Designing a minibinder against a Ferrimicrobium acetyltransferase

A site that mixes aromatic rings, charged side chains and accessible backbone poses a problem of balance: a partner must cover nonpolar surface while replacing the hydrogen bonds that polar groups would otherwise make with water. The target here, an acetyltransferase (GNAT) family protein from Ferrimicrobium, presented such a site to an 87-residue minibinder. All structures were computed, and every statement about binding is a prediction from a modelled interface, not a measurement.

Target sequence: MTIRTYAVDRTPPDFHDWIPEISPEERLVVAYYNDIPAGLIRFTARAPEAEVTFHFVQPELRDLGIGEQLLEEAIAVAKRARCSAFYGWVSPGDRVAKLTYEAQGFRSDKIRVRRDIEL

Starting binder: MRRFSRYVQLGNFMVSLDTGKIYRGIGPRYSDYNFQAAIAALELLREIKLSDEQKRNARESIDEYRSSFSPEQQAIIDRAERKILNQ

The predicted pose of the binder on its target:
């Protein structure tokens, strides 16, 4: 019962169906659970800031700490890139995502408000 | 025995090719991608022969997000669902 995370420069073959290619400015961490592809986090890390662009753990493997470990590894990558802040995005009402990010030291600082304008 | 779950990211969604379920990932992409991603997911799933259970899963997944679509978009999704997920 082992969670392993790897910061990678290219999408590993096991994940090619998941994401065919990341942009040159993105970083990628992938996760395995007992050697089974389990999740990934895509992010940018351009000092002084990093930002999550996509974060997913397969549903059958949730609540095992994989999401938190992906964040932990991504934070370590951002620190090595000399980022002093890491931003994430949590949809309103997504309490599981909020708890995952809070467990890794994220806190809310602003709330984005939206108004649709009919054209 | 299947050792990997097959997923494909489309916008802010992850589509399971094994079950037909469509999940939302975490990210800054916004609702405009949801409609485009829903259509792309249905087209992707058309290319695999789905069981009745898998079709039900896909339909239920789309239903979770249906209220975020305009009436015109909902009509387009309904047609795509019938053509792609039903016989």
């Amino acid at each position: 019962m082992t969670i392993r995370t790897y910061a990678v420069d290219r999408t590993p073959p096991d994940f090619h169906d998941w994401i065919p290619e990341i942009s040159p400015e993105e970083r990628l961490v992938v996760a395995y659970y007992n050697d089974i592809p389990a999740g990934l986090i895509r992010f940018t890390a351009r000092a002084p800031e990093a930002e999550v662009t996509f974060h997913f753990v397969q549903p059958e493997l949730r609540d095992l700490g994989i999401g938190e470990q992906l964040l932990e590894e991504a934070i370590a990558v951002a620190k090595r890139a000399r980022c002093s802040a890491f931003y994430g995005w949590v949809s309103p009402g997504d309490r599981v995502a909020k708890l995952t990010y809070e467990a890794q030291g994220f806190r809310s600082d602003k709330i984005r408000v939206r108004r649709d304008i009919e054209l | 025995m299947r050792r990997f779950s097959r997923y494909v990211q489309l916008g802010n969604f992850m589509v399971s090719l094994d079950t037909g379920k469509i999940y939302r990932g975490i990210g800054p992409r916004y609702s405009d991608y949801n409609f485009q991603a829903a259509i792309a997911a249905l087209e992707l799933l058309r290319e695999i022969k789905l069981s009745d259970e898998q079709k039900r899963n896909a339909r239920e997944s789309i239903d979770e997000y249906r209220s975020s679509f305009s009436p015109e978009q909902q009509a387009i999704i309904d047609r795509a669902e019938r053509k792609i997920l039903n016989q």

At the start, binder Tyr7 and Gln9 paired with the backbone of target Trp18, and binder Ile26 with that of target His55. Binder Met14 lay against the target's Trp18, Phe54 and Phe56. Each round edited the best design so far, called the template.

In round 1, Tyr7→Ile, Val8→Tyr and Gly25→Met were predicted to weaken binding and were dropped. Tyr7 had rested against target Trp18, Phe56, Gln58 and Pro59 and hydrogen-bonded to Gln58 and Glu60. Isoleucine has neither ring nor hydroxyl, but no reliable complex emerged to distinguish that loss from crowding by the two enlarged residues.

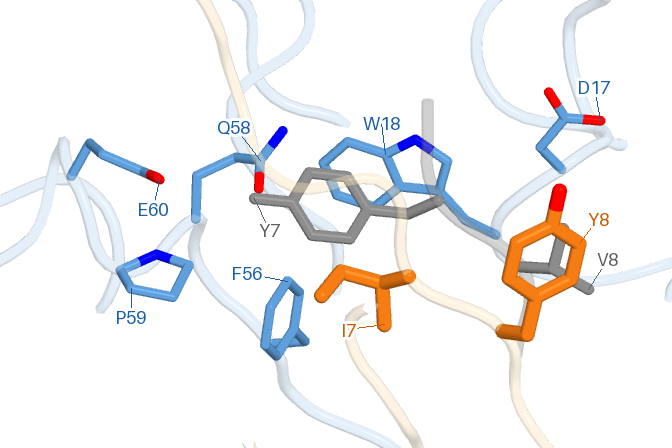
Tyr7→Ile and Val8→Tyr near target Trp18 and Phe56, with old side chains gray, new ones orange and target residues blue. Dashes in these pictures mark polar contacts in a single prediction; the description keeps to bonds found in a majority of the models.

Round 2 brought Ser5→Pro, Tyr23→Glu and Ile26→His, which ranked better and became the template. Binder Pro5 kept a backbone hydrogen bond to target Trp18 and settled against Ile36 and Gln58, perhaps stiffening its own loop. Glu23, on the binder's third strand, still covered target Phe56 and Pro59. Binder His26 preserved the pairing with target His55 but lost contact with Tyr101.

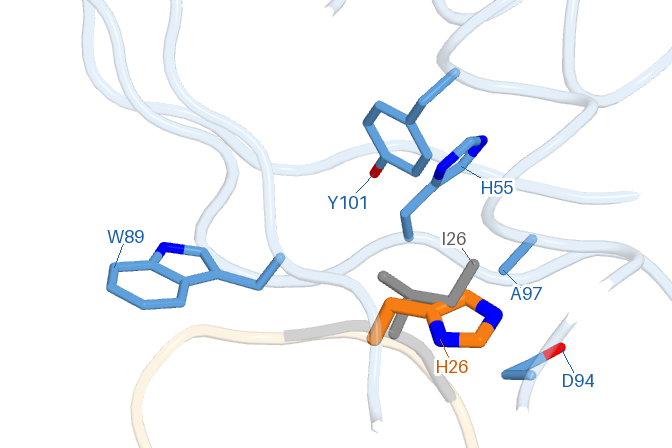
Ile26→His beside target His55, Asp94, Ala97 and Tyr101.

Pro5→Ser with Gly27→Phe, in round 3, was predicted to be harmful and was discarded. Serine made little contact. The new loop phenylalanine reached target His55, Ala97, Thr100 and Tyr101, but neighbouring binder Pro28 left target Thr53 and Trp89, so the added packing apparently came at a price.

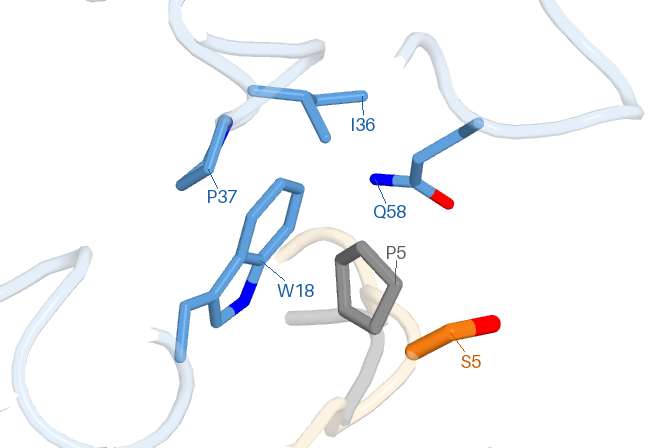
Pro5→Ser near target Trp18, Ile36 and Gln58.

Round 4's Phe4→Leu and Arg24→His were predicted to be tolerated, ranking about level with the template, which stayed. Leucine touched target Asp14 and Pro37 as phenylalanine had, suggesting that this loop position needed no ring. Histidine, like the arginine before it, only grazed the target.

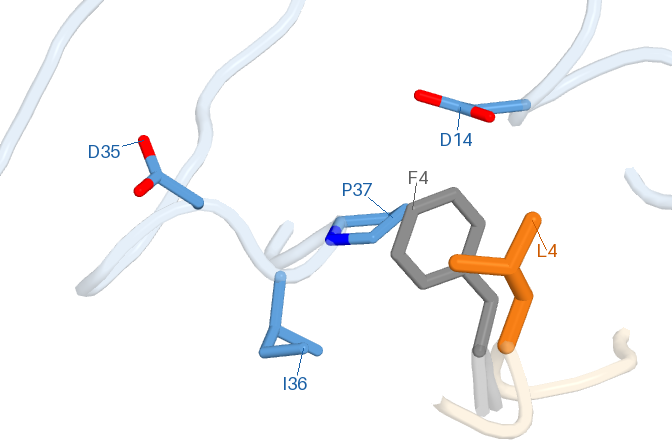
Phe4→Leu beside target Asp14 and Pro37.

In round 5, Val8→Tyr and Gln9→Leu ranked far worse and were rejected. On the binder's first strand, Gln9 had touched target Ile19 and Phe54 and hydrogen-bonded to Arg42, a bond that leucine's side chain cannot make. The variant could not be placed with confidence, leaving the tyrosine's bulk equally suspect.

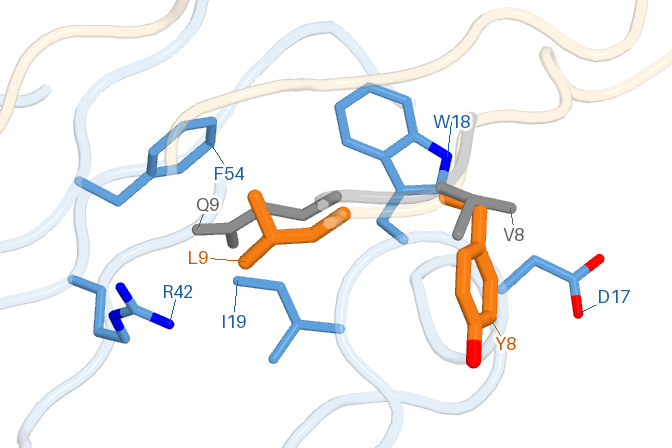
Gln9→Leu and Val8→Tyr near target Asp17, Trp18 and Arg42.

Round 6 combined Tyr7→Leu, Gly25→Pro and His26→Gln, and was predicted to weaken binding greatly. The template stood, and no dependable bound structure was obtained. Besides the loss of the tyrosine ring, replacing flexible glycine with proline may have distorted the loop that paired with target His55.

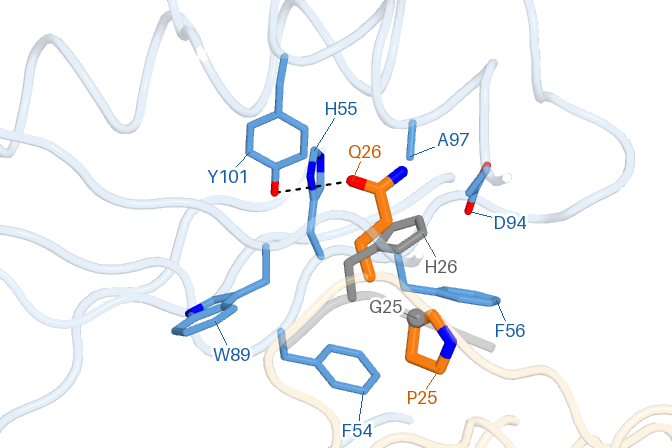
His26→Gln and Gly25→Pro near target Phe54, His55 and Phe56.

Pro28→Val and Ser68→Leu, in round 7, were predicted to be advantageous and were kept. Binder residue 28 moved from target Thr53 and Trp89 to Phe54. Around it, binder His26 gained a hydrogen bond to target Asp94, while binder Gly27 paired with the backbone of target Trp89 and binder Arg29 leaned on that residue. Since Leu68 made no lasting contact, release of proline's constraint on the loop was the likelier cause.

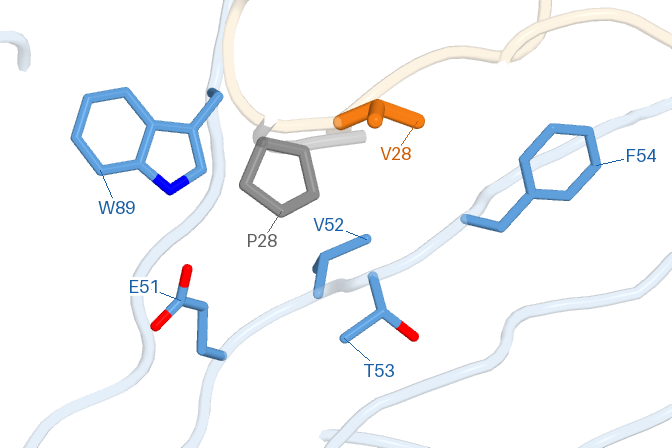
Pro28→Val among target Thr53, Phe54 and Trp89.

Round 8, with Pro5→Ser, Tyr7→Leu and Tyr30→Pro, was expected to give a weaker binder and was set aside. Leu7 lost the backbone pairing with target Trp18 and the contact with Phe56. Ser5 exchanged proline's contacts for a hydrogen bond to target Glu60, and binder residue 30 shifted from target Arg112 to Trp89. The effects of these loop edits could not be separated.

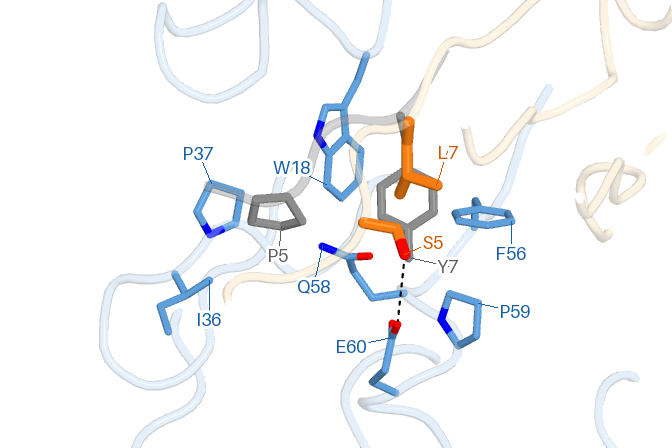
Tyr7→Leu and Pro5→Ser near target Trp18, Phe56 and Glu60.

In round 9, Val8→Phe, Gln9→Glu and Met14→Leu were predicted to be severely damaging and were not adopted. With no credible complex to inspect, the reasons were conjectural. Glutamate might have suited target Arg42 but been costly to bury beside Ile19 and Phe54, and branched leucine might have fitted target Phe54 and Phe56 less well than pliable methionine.

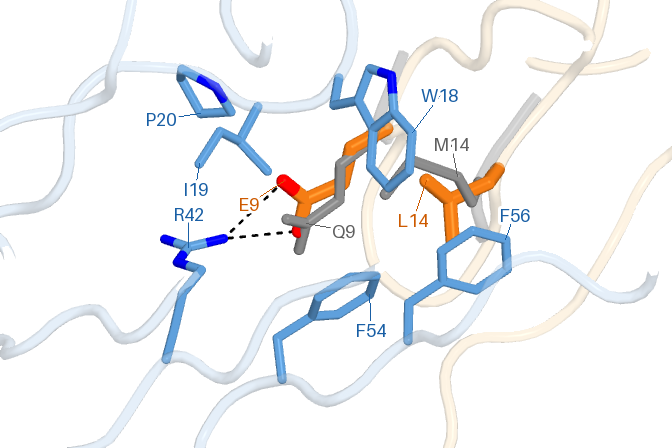
Gln9→Glu and Met14→Leu near target Arg42, Phe54 and Phe56.

Round 10 introduced Phe4→Leu, Gln9→Arg and Ser51→Thr, which were predicted to strengthen binding and entered the template. Arg9 paired with the backbone of target Asp17, hydrogen-bonded to that of Trp18, and lay against Trp18 and Phe54. Arginine's long, flat-ended side chain suits aromatic surfaces, which may have offset the like charge of nearby target Arg42. The binder's first loop also shifted, bringing Leu4 onto target Gln58 and Leu61 and giving binder Pro5 a backbone hydrogen bond to target Gln58. Thr51 had no steady partner.

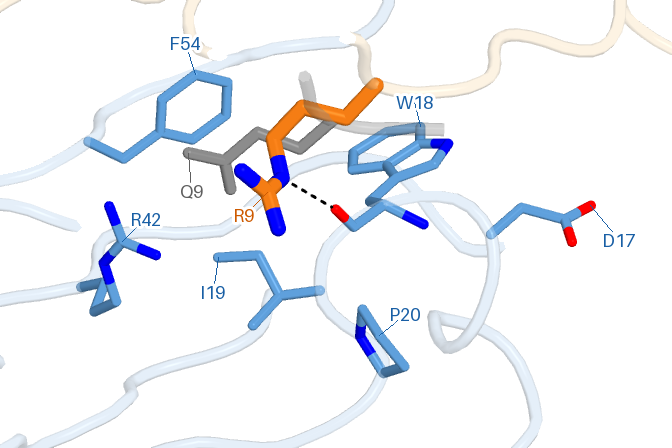
Gln9→Arg among target Asp17, Trp18, Arg42 and Phe54.

Tyr7→Leu and Tyr30→Pro, in round 11, ranked far worse and were dropped. Leu7 touched only target Trp18, giving up Phe56, Gln58, Pro59 and Glu60, and binder Pro5 lost its bond to target Gln58. Binder residue 30 traded target Ser91, Pro92 and Arg114 for Trp89. On this evidence, either tyrosine could have mattered.

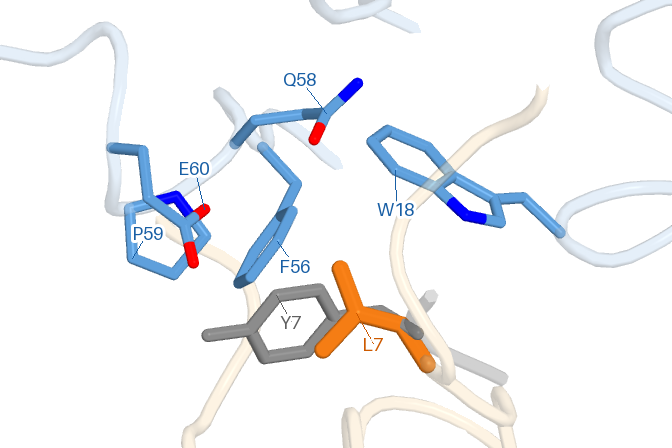
Tyr7→Leu beside target Trp18, Phe56, Pro59 and Glu60.

Round 12's Arg24→Gln, Leu68→Tyr and Phe69→Val were predicted to be very harmful, and the template was retained. Binder Leu68, on the second helix, had by then acquired a backbone hydrogen bond to target Arg114, whereas the other two residues only brushed the target. These sparse contacts did not explain the result, and the variant had no trustworthy placement.

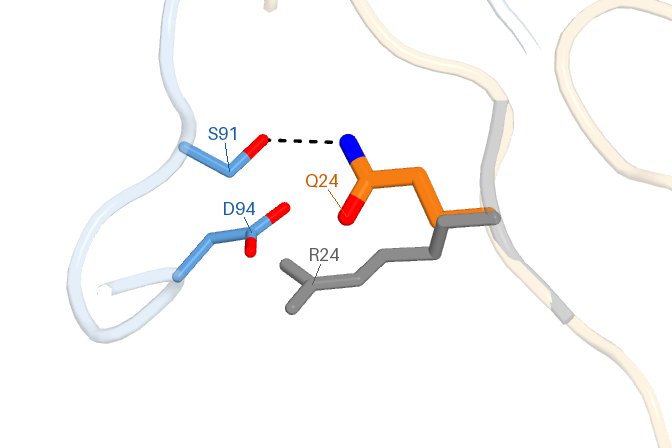
Arg24→Gln near target Ser91 and Asp94.

In round 13, Tyr7→Leu, Arg9→Gln and Arg59→Lys were expected to make a much weaker binder and were rejected. Glutamine recovered its hydrogen bond to target Arg42 but lost the pairing with Asp17, while Leu7 lacked tyrosine's contacts with target Phe56, Pro59 and Glu60. Binder Leu4 slipped from target Gln58 and Leu61 to Pro37. Binder residue 59 made no steady contact, which pointed to the other edits.

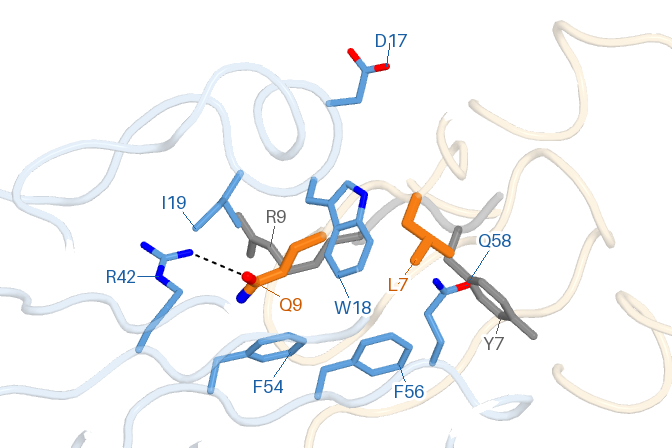
Arg9→Gln and Tyr7→Leu near target Trp18, Arg42 and Phe56.

Pro5→Asn, Arg9→Ala and Glu72→Leu, in round 14, were predicted to weaken binding sharply and were discarded. No convincing bound arrangement was found. Alanine is probably too short to cover target Trp18 and Phe54 as arginine had, and asparagine may have loosened the first loop. Glu72, on the binder's third helix, had scarcely met the target.

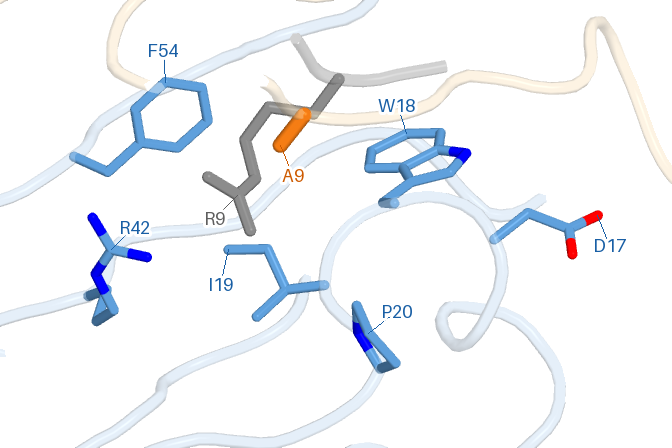
Arg9→Ala beside target Asp17, Trp18 and Phe54.

Round 15 paired Pro5→Ser with Asp52→Glu and ranked worse, leaving the template unchanged. Serine added hydrogen bonding to target Glu60, but binder Tyr7 lost its own bond there, and binder Val8 and Asn12 parted from target Asp17 and Phe54, respectively. With binder residue 52 making no regular contact, the loss of proline's rigidity was a plausible cause.

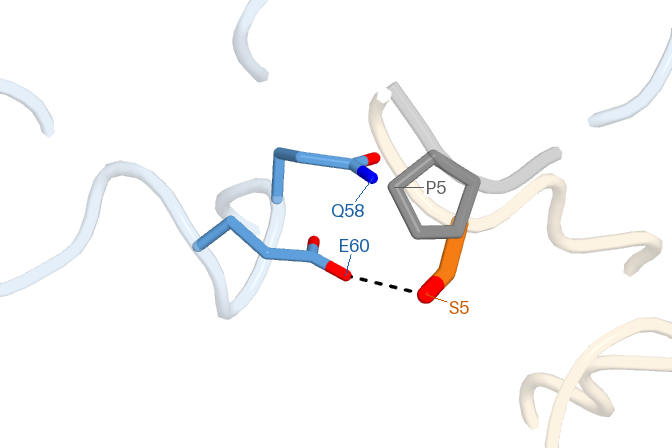
Pro5→Ser beside target Gln58 and Glu60.

In round 16, Tyr7→His and Lys21→Met were predicted to be highly damaging and were not kept. Histidine lay against target Trp18, Phe56 and Pro59 but lacked tyrosine's hydrogen bond to Glu60. Methionine, on the third strand, removed a salt bridge to that same target glutamate, so both edits may have deprived one carboxylate of its partners.

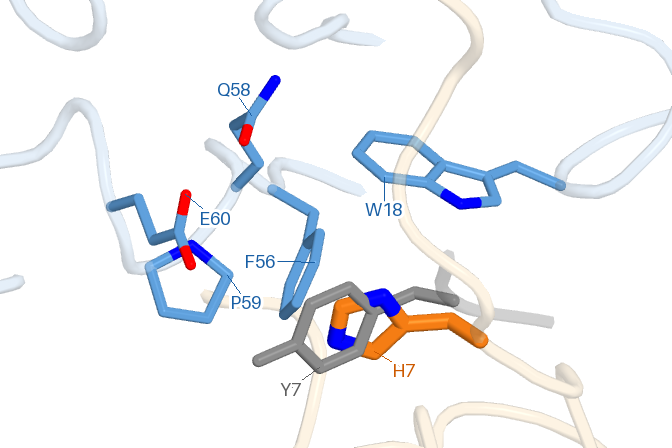
Tyr7→His near target Trp18, Phe56, Pro59 and Glu60.

Glu23→Trp and Tyr30→Glu, in round 17, ranked far worse and were set aside. Tryptophan kept contact with target Pro59 but lost Phe56 and the salt bridge to Arg62. Glu30 formed a salt bridge with target Arg112 and a hydrogen bond to Ser91 while leaving Pro92 and Arg114. The new polar contacts apparently did not repay the losses.

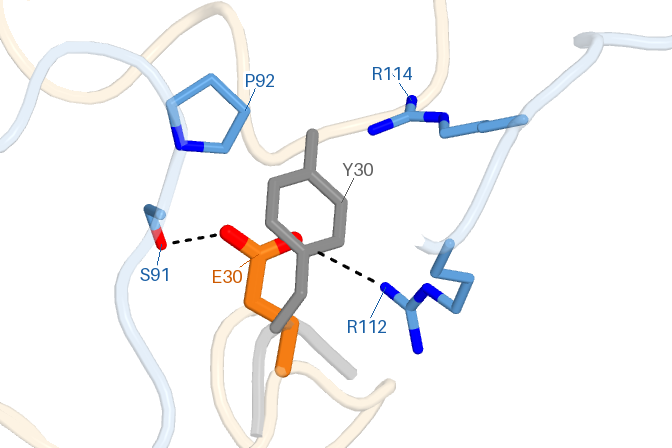
Tyr30→Glu among target Ser91, Pro92, Arg112 and Arg114.

Round 18, with Lys21→Tyr and Val28→Thr, was expected to yield a far weaker binder, and the template stood. The salt bridge to target Glu60 vanished again, and tyrosine found no steady substitute. Threonine, similar to valine in shape but more polar, sat against target Thr53 instead of Phe54. Binder Arg9 also lost its pairing with target Asp17.

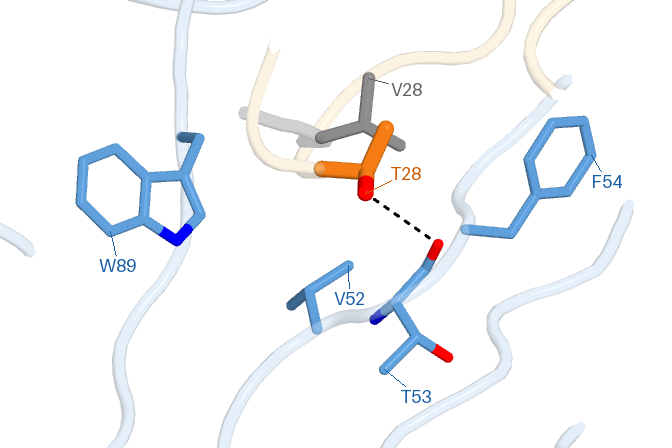
Val28→Thr near target Thr53, Phe54 and Trp89.

In round 19, Tyr30→Pro and Glu81→Leu were predicted to be helpful and were adopted. Proline left target Ser91, Pro92 and Arg114 for Trp89, whose indole makes a good partner for a proline ring. Leu81, on the third helix, had no stable target contact, although an indirect contribution remained possible. The same proline had been tried on the same template in round 11, which suggested that Tyr7→Leu caused that decline.

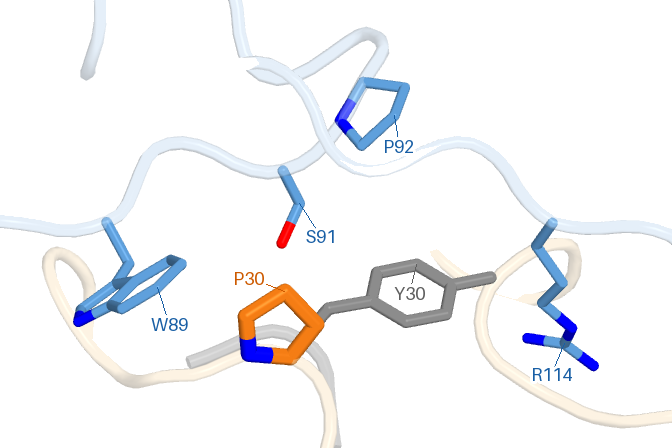
Tyr30→Pro beside target Trp89, Ser91, Pro92 and Arg114.

The design from round 19 was the best overall, ranking far better than the start with a confidently predicted interface. It carried Phe4→Leu, Ser5→Pro, Gln9→Arg, Tyr23→Glu, Ile26→His, Pro28→Val, Tyr30→Pro, Ser51→Thr, Ser68→Leu and Glu81→Leu.

Final binder: MRRLPRYVRLGNFMVSLDTGKIERGHGVRPSDYNFQAAIAALELLREIKLTDEQKRNARESIDEYRSLFSPEQQAIIDRALRKILNQ

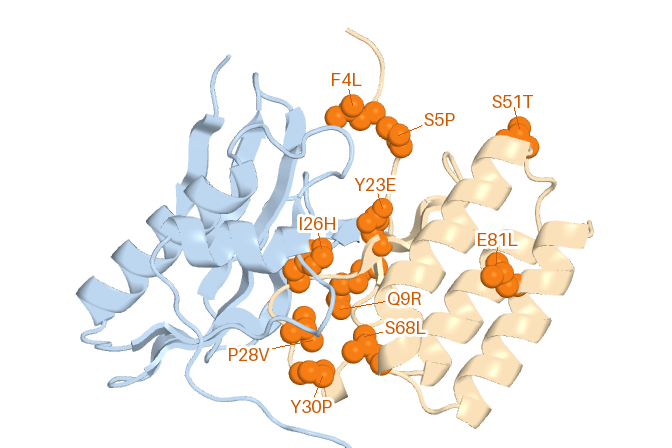
The whole final complex, with the target pale blue, the binder pale orange and side chains that differ from the start as orange spheres.

The predictions favored a binder that covered the target's aromatic residues and met the surrounding backbone and charges, though grouped edits left individual preferences as inferences. The best-supported choice was tyrosine at binder position 7, with a ring for target Phe56 and Pro59 and a hydroxyl suited to Glu60. Around it, the preferred design had rigid proline at 5, long arginine at 9 and flexible methionine at 14, the last two over target Trp18 and Phe54. Position 4 accepted leucine or phenylalanine. At the charged rim, binder Lys21, Glu23, Arg24 and Arg29 complemented target Glu60, Arg62, Asp94 and Glu51, respectively. Binder His26 and Gly27 paired with the backbones of target His55 and Trp89, while compact, nonpolar residues at binder positions 28 and 30 covered target Phe54 and Trp89.

The predictions disfavored every variant that replaced binder Tyr7, Pro5, Arg9, Lys21 or Gly25, or put an aromatic residue at position 8. They also argued against gaining a new ring contact or salt bridge at the expense of the packing and hydrogen bonds already in place.